# Substitutions in a minibinder against a PadR family regulator

The target was a PadR family transcriptional regulator from Actinomycetota.

Target sequence, possibly a single domain: MTTTPMRRSPLAMMALSLLSESPMHAYRMQQMIRERDKESVVNIGSPNSLHQVLKRLESDGMVVVREVSESERGPRRTVYEITALGNETLREWLTSELSTPRNEYPNFPAALSLVPHLSSQEVATLLEERARNLDSQLTELDPQKVAAELGLERVFLVEDEYRCAIIAAELGWVRRLVDDLRSGELPWPNPDDF

Starting binder sequence: DFFGGTIRQAERRAEGMSPEEAKRLTERLIERRRREVERIERRLAYDDLDDEERRRLRIRAMYLKKAIYALAVLLFKYEKQIRRRQ

Predicted structure:
């Protein structure tokens, strides 16, 4: 029998991390993710996502249900607790993600692979808009002055440093491609052939 | 004037405190930042702000939330010290 497919995700790692601090129910986990600015790295836009992650973590033995109780006036709540296996697994996942790059199949490169469906001038116009959006994101991420005023140690900013470096590299690349498209130096197939 | 919010500054204020006292101090520092985030979010939701002030407030709120996480790491340190004594 093959091993179970990899179950880690940003939300699964975050859930194990929160539960390593204390047992808690899912609503509390969502509150802590929001208040700690973790929404920048995990998607909690669907309430079912966290419940599905917790159900899977429980099924795999990484967390257990500590308590399901009815209050006098409220519905039952499920309190989750991390197991020894859950703590070990979190460490293994962090070690693997930090050391071993993998293809996450992002949408933008996929769209780029299909650009012959559009004219070169359409693509240039769309990429110019993308460049403006990336530049705006960099402005929001380049507030080292505010971080210094708040006294944040650099270790709490490394994910922002990474995001900024990646956005800046993409912005530079996008601008160069727009230049090639606008100058006519990049030959382009007829989009009607698609 | 800035009163500081670094882990280092919080640790200096907690020197000589019991772990229980240090935990309570850290909780107060977190709550102060939480209230400031709430004030900023109300201004973003209800005030008529120009684009530059909106951007500045969004950035400040984001970094206050990161400071809350940093203080939560420190809080967990004190909670572990309390549990070791029990």

All structures and binding outcomes described here were computed rather than measured.

## Candidate 1: I7Y/Q9R/D47E

I7Y/Q9R/D47E was predicted to bind better than the starting design. In the binder's first helix, I7 had rested against target E153, whereas Y7 hydrogen-bonded to it through the backbone and packed on target F156. Nearby, binder G5 and T6 gained hydrogen bonds to target E153 and G151, respectively. R9 only grazed the target, and loop position 47 made no lasting contact before or after. The new aromatic pairing was a plausible cause, though it was not tested alone. All three substitutions were carried forward, and this candidate became the reference.

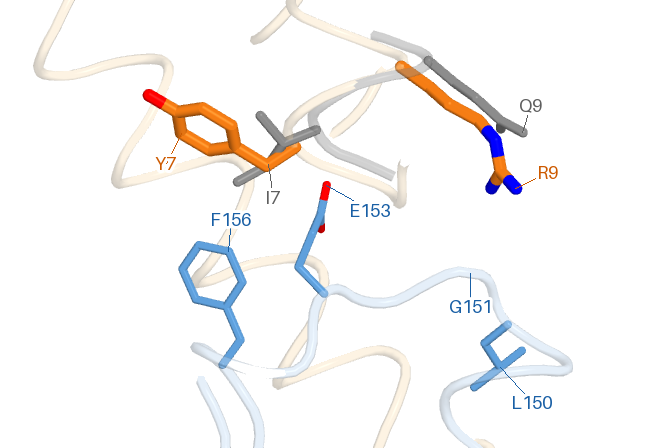
I7Y and Q9R near target L150, G151, E153 and F156, with old side chains in gray, new ones in orange and target residues in blue. Only one of the repeated predictions is pictured each time, with dashes for its possible hydrogen bonds; only those that persist from model to model count as bonds in the text.

## Candidate 2: M62R

M62R was expected to enhance affinity. The methionine, in the binder's third helix, had only brushed target D37 and L141. Arginine formed salt bridges with target D37 and D160, and neighboring binder Y63 gained packing on D160. Pairing a positive side chain with these carboxylates apparently outweighed any repulsion from nearby target R163. M62R joined the reference.

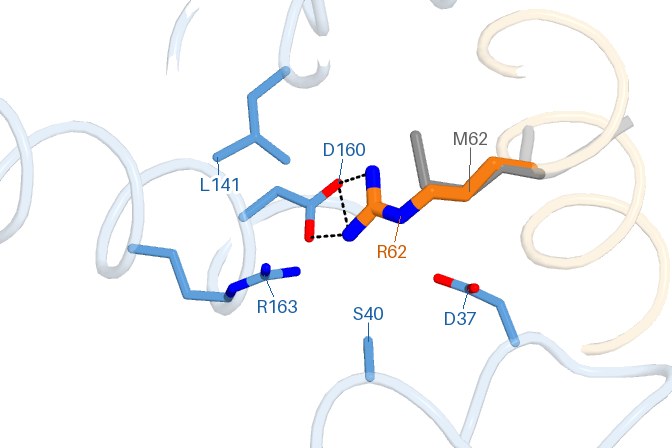
M62R with target D37, S40, L141, D160 and R163.

## Candidate 3: R55Q/K66L

A large reduction in affinity was predicted for R55Q/K66L, both in the third helix. K66 had formed salt bridges with target D37, E159 and D160, while leucine could only pack on D37 and L152. Q55 lost the arginine's hydrogen bond to the backbone of target T139, and binder R58 lost its salt bridge with target E140. Removing positive charge from an acidic surface probably did the damage, although each substitution's share was unknown. Neither was kept.

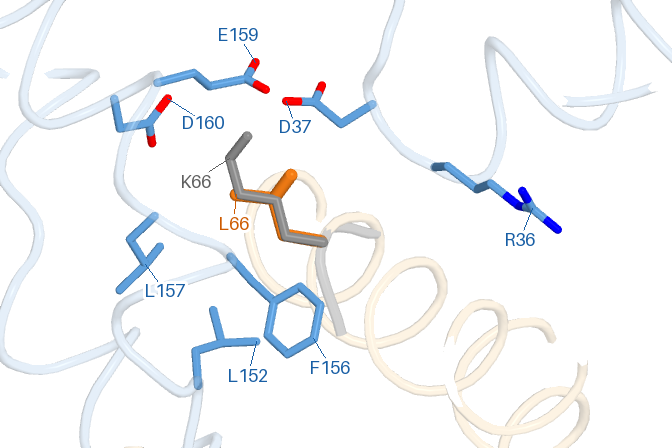
K66L among target R36, D37, L152, F156, L157, E159 and D160.

## Candidate 4: T6N/R62G/V73A

T6N/R62G/V73A was predicted to bind far worse than the reference, and it was dropped. Glycine, which also tends to destabilize helices, erased the salt bridges from binder position 62 to target D37 and D160. N6 kept a hydrogen bond to target G151 but lost those to L150 and E153, and A73 hardly reached target F156, where valine had packed. The bridge from binder R58 to target E140 also disappeared. With several regions weakened together, no single cause could be assigned.

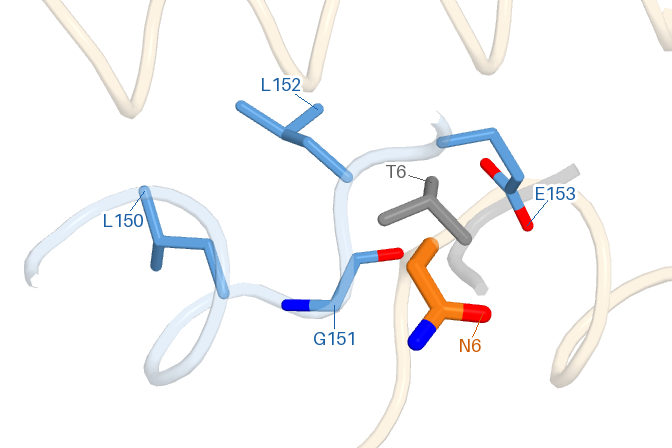
T6N beside target L150, G151, L152 and E153.

## Candidate 5: R60M

R60M was predicted to be harmless, with no clear gain. This third-helix position traded a salt bridge with target E149 for packing on target V146 and L150. Either the two interactions were of similar value or the position contributed little. The reference kept R60.

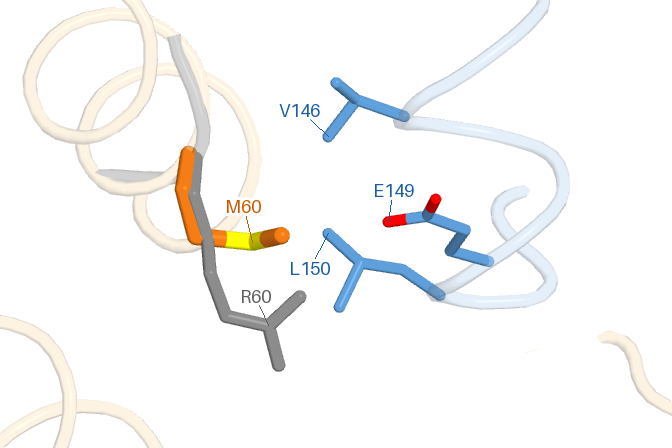
R60M near target V146, E149 and L150.

## Candidate 6: L64K/F76M/E79K

Affinity was expected to fall with L64K/F76M/E79K, and the binder adopted a different pose. Along the third helix, L64 had packed on target L150, F76 had packed on target S20 and E21, and E79 had grazed E21. Neither new lysine found a steady partner, and M76 lay against target L141 instead. Losing nonpolar packing may have loosened the original arrangement, but the shift made individual effects hard to read. The reference stood.

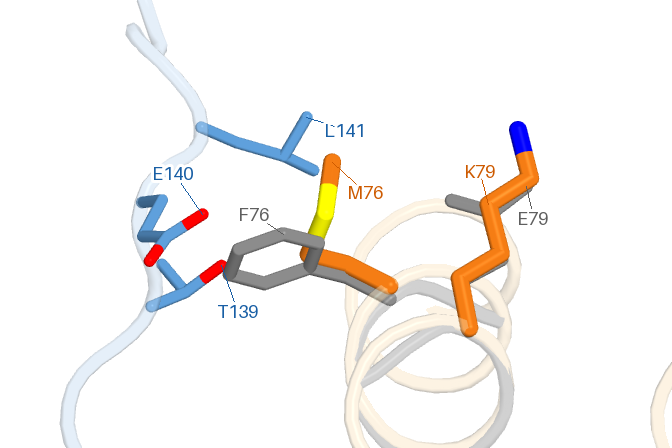
F76M and E79K with target T139, E140 and L141, the old binder laid onto the new pose.

## Candidate 7: G5Y/A70F

G5Y/A70F was predicted to be very harmful, and no reliable binding arrangement emerged. In the reference, loop residue G5 hydrogen-bonded through its backbone to target E153, and A70 in the third helix packed on target F156. Large rings may not have fitted where such small residues approached the target, but there were no dependable new contacts to confirm this. Both substitutions were discarded.

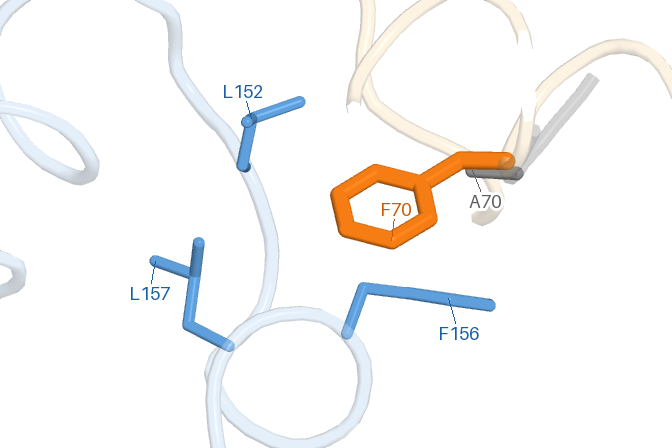
A70F with target L152, F156 and L157.

## Candidate 8: T6V/Y69G

The T6V/Y69G candidate was predicted to bind worse and was set aside. V6 preserved the backbone hydrogen bonds to target G151 and E153, but lacked the hydroxyl that had bonded to the backbone of L150 and G151. In the third helix, Y69 had packed on target R36, K38 and F156, whereas glycine made only slight contact with R36. The missing ring seemed the likelier cause, though the pair did not isolate it.

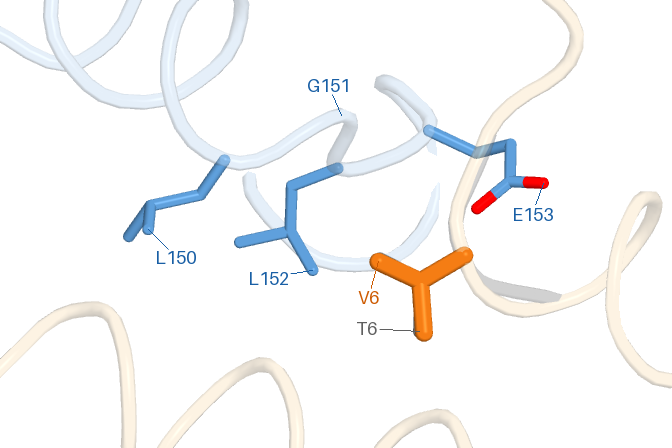
T6V next to target L150, G151, L152 and E153.

## Candidate 9: G5N/R62F/Y63N

G5N/R62F/Y63N was expected to reduce affinity sharply, and the complex could not be modelled with confidence. Phenylalanine could not reproduce the salt bridges of R62 with target D37 and D160. Asparagine was probably too short to replace Y63, which had packed on target P143, V146, L157 and D160 and hydrogen-bonded to D160. G5N added a side chain where the binder's backbone met target E153. Any of these might have contributed, and none was retained.

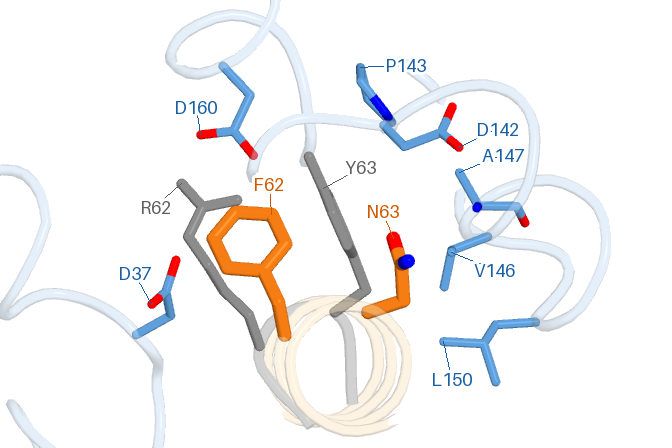
Y63N and R62F laid onto the earlier design's pose, with target D37, D142, P143, V146, A147, L150 and D160.

## Candidate 10: R58Y/R62Y

Much weaker binding was predicted for R58Y/R62Y, again without a trustworthy pose. These arginines, a turn apart in the third helix, had formed salt bridges with the target, R58 with E140 and R62 with D37 and D160. Tyrosine can donate a hydrogen bond but carries no positive charge, so the result suggested that bulk and polarity were not enough here. Both arginines stayed.

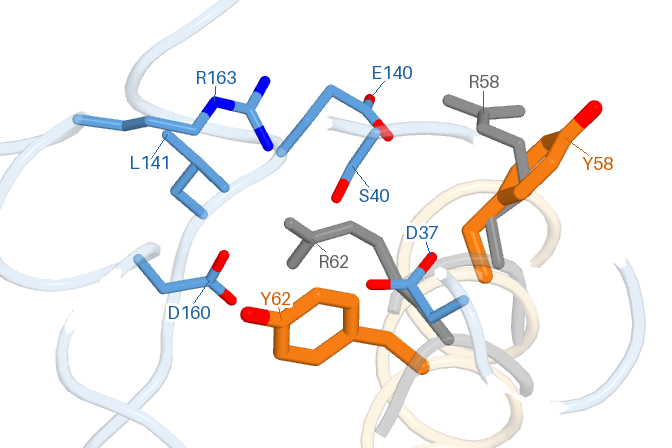
R62Y and R58Y laid onto the earlier design's pose, with target D37, S40, E140, L141, D160 and R163.

## Candidate 11: R60I/Y69F

R60I/Y69F was expected to leave affinity about the same, so the reference was unchanged. I60 gave up the salt bridge with target E149 and only skimmed V146 and L150, and binder Y63 lost its packing on target D160. F69 packed on target R36, K38 and F156 just as tyrosine had. This suggested that the ring at binder position 69 mattered more than the hydroxyl and, as with R60M, that the E149 bridge was dispensable.

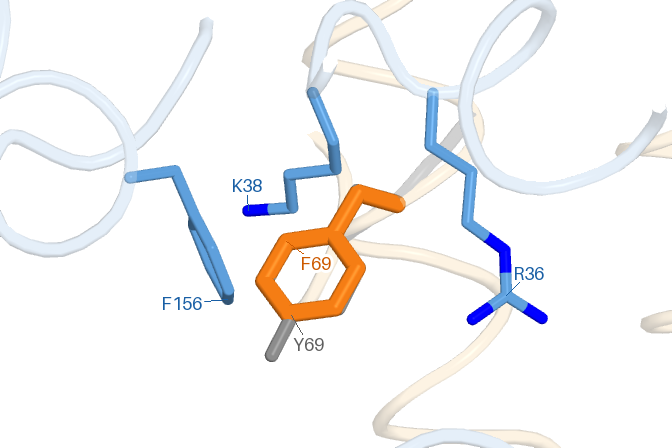
Y69F against target R36, K38 and F156.

## Candidate 12: R56A/I68R/E79R

R56A/I68R/E79R was predicted to be harmful and was not kept. In the third helix, R68 formed a salt bridge with target E35, which isoleucine had only grazed, but binder R34 in the second helix lost its own bridge to E35. The new bond therefore looked like an exchange of partners. Position 56 had no steady target contact in either form, and R79 lost a faint contact with target E21. These changes did not clearly explain the decline.

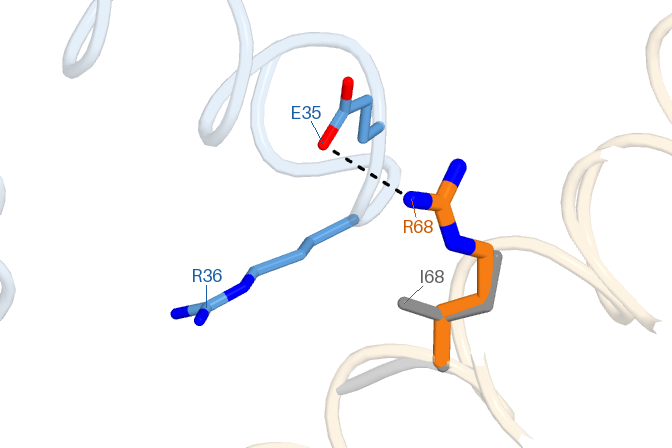
I68R near target E35 and R36.

## Candidate 13: T6V/A67K

T6V/A67K was expected to enhance affinity. In the third helix, A67 had scarcely reached target L152, whereas the longer lysine packed on it and hydrogen-bonded to the backbone of target L150. V6 again kept the backbone bonds to target G151 and E153, so lysine may have taken over the lost threonine hydroxyl's role at L150.

The surrounding contacts also shifted. Binder R62 gained packing and a hydrogen bond at target L141, and binder Y63 gained a hydrogen bond to target D142. Y63 lost packing on target P143, as did binder I59 on target E140 and V146. A67K was the likelier source of the gain but was not tested alone. Both substitutions entered the reference.

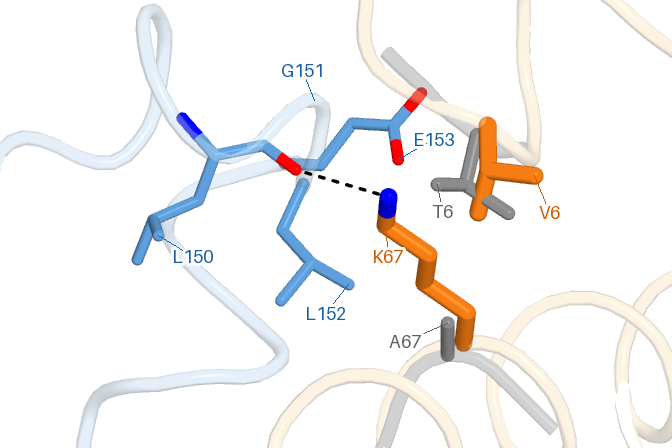
T6V and A67K with target L150, G151, L152 and E153.

## Candidate 14: R8Y

No appreciable change in affinity was predicted for R8Y. This first-helix residue hydrogen-bonded to target E153 through its backbone, an interaction that both side chains allowed. The tyrosine added packing on E153 without evident benefit, and R8 remained.

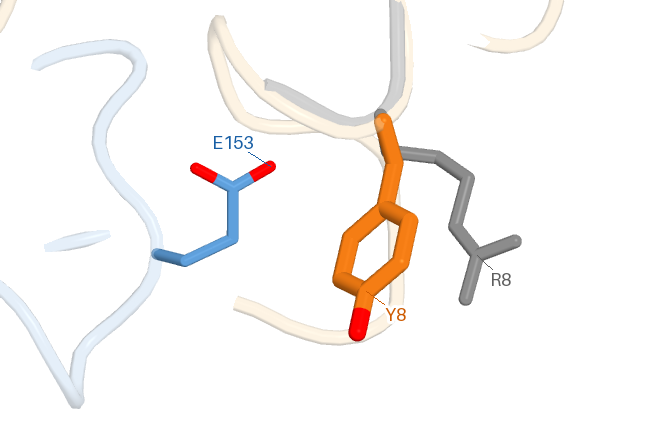
R8Y beside target E153.

## Candidate 15: Y63Q

With Y63Q, the binder was predicted to bind worse. The tyrosine had hydrogen-bonded to target D142 and packed on D142, K145, L150 and L157, while glutamine retained only the L150 contact. Binder R55 and I59 also lost their contacts with target T139 and D142, respectively, although binder V73 gained packing on target F156. This partly nonpolar site appeared to favor a broad ring with a polar tip, so Y63 was kept.

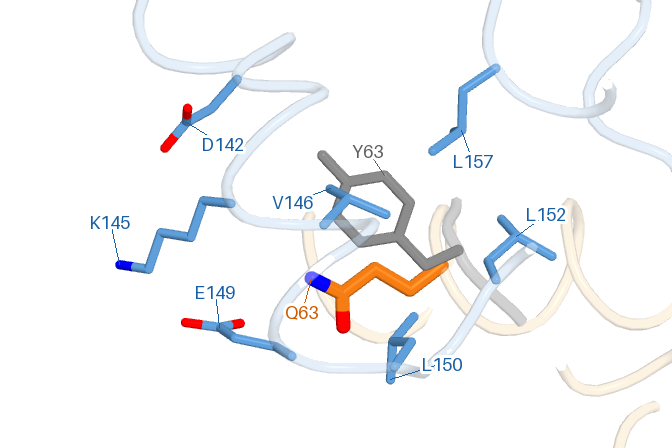
Y63Q among target D142, K145, V146, E149, L150, L152 and L157.

## Candidate 16: K65R/V73N

K65R/V73N was predicted to be neutral and was not adopted. R65 packed along target E35, R36 and D37 as lysine had, consistent with either long basic side chain suiting this third-helix position. V73 only brushed target F156 in the reference, and asparagine did the same.

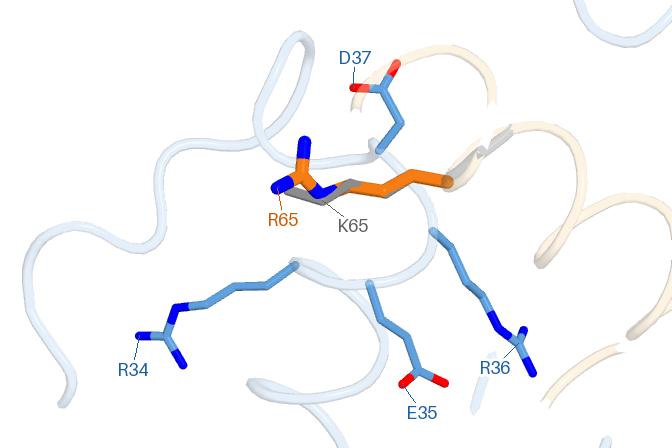
K65R alongside target R34, E35, R36 and D37.

## Candidate 17: A72Y

A72Y was expected to make little difference to affinity. The alanine, in the third helix, had made marginal contact with target R36. Tyrosine packed on target M32 and R36 and hydrogen-bonded to E35, and it was unclear why these extra contacts brought no benefit. The reference kept A72.

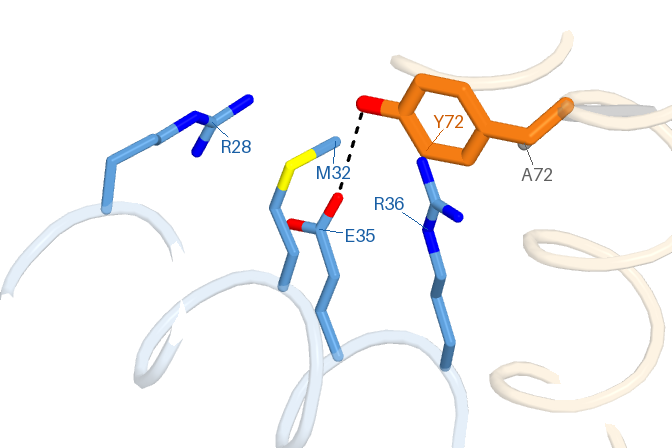
A72Y with target R28, M32, E35 and R36.

## The best design

Candidate 13 was the best overall, carrying T6V/I7Y/Q9R/D47E/M62R/A67K. It was predicted to bind far better than the starting design, with a confidently modelled interface.

Final binder sequence: DFFGGVYRRAERRAEGMSPEEAKRLTERLIERRRREVERIERRLAYEDLDDEERRRLRIRARYLKKKIYALAVLLFKYEKQIRRRQ

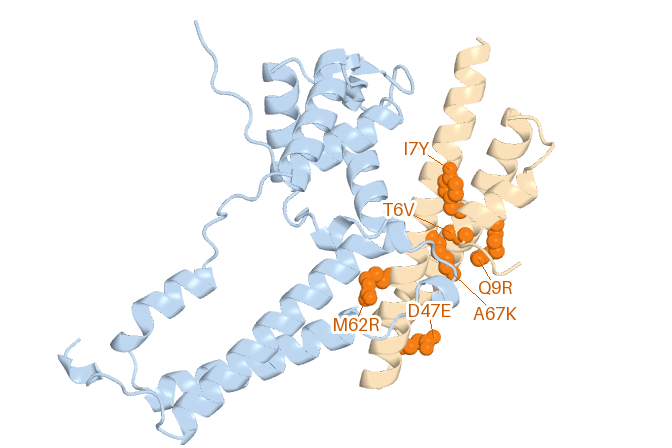
The whole final complex, with the target in pale blue, the binder in pale orange and side chains that differ from the start as orange spheres.

## What this target wants from a binder

The predictions favored long, positive side chains on the binder's third helix, facing the target's acidic residues. The clearest case was R62, which helped as a single substitution and, in the final design, paired with target D160 and bonded to the backbone of E140 and L141. Binder K66 bridged target D37, E159 and D160, and binder R58 bridged target E140. Binder R55 and K67 reached the target backbone at T139 and L150, respectively.

Aromatic packing complemented these charges. The predictions favored tyrosine at binder position 63, against target D142, K145, L150 and L157, and either tyrosine or phenylalanine at 69, against target R36, K38 and F156. Binder Y7 and the small A70 also packed on target F156, while binder F76 covered target S20 and E21. Binder residues 5 to 8 held target G151 and E153 through backbone hydrogen bonds, with valine accommodated at position 6.

The predictions argued against replacing Y63 with a smaller polar residue. They also disfavored removing the charge at binder positions 58, 62 or 66, enlarging G5 or A70, and stripping the ring from 69, although that evidence came from combined substitutions. Binder positions 8, 60 and 72 tolerated the changes tried, but new contacts there did not raise predicted affinity.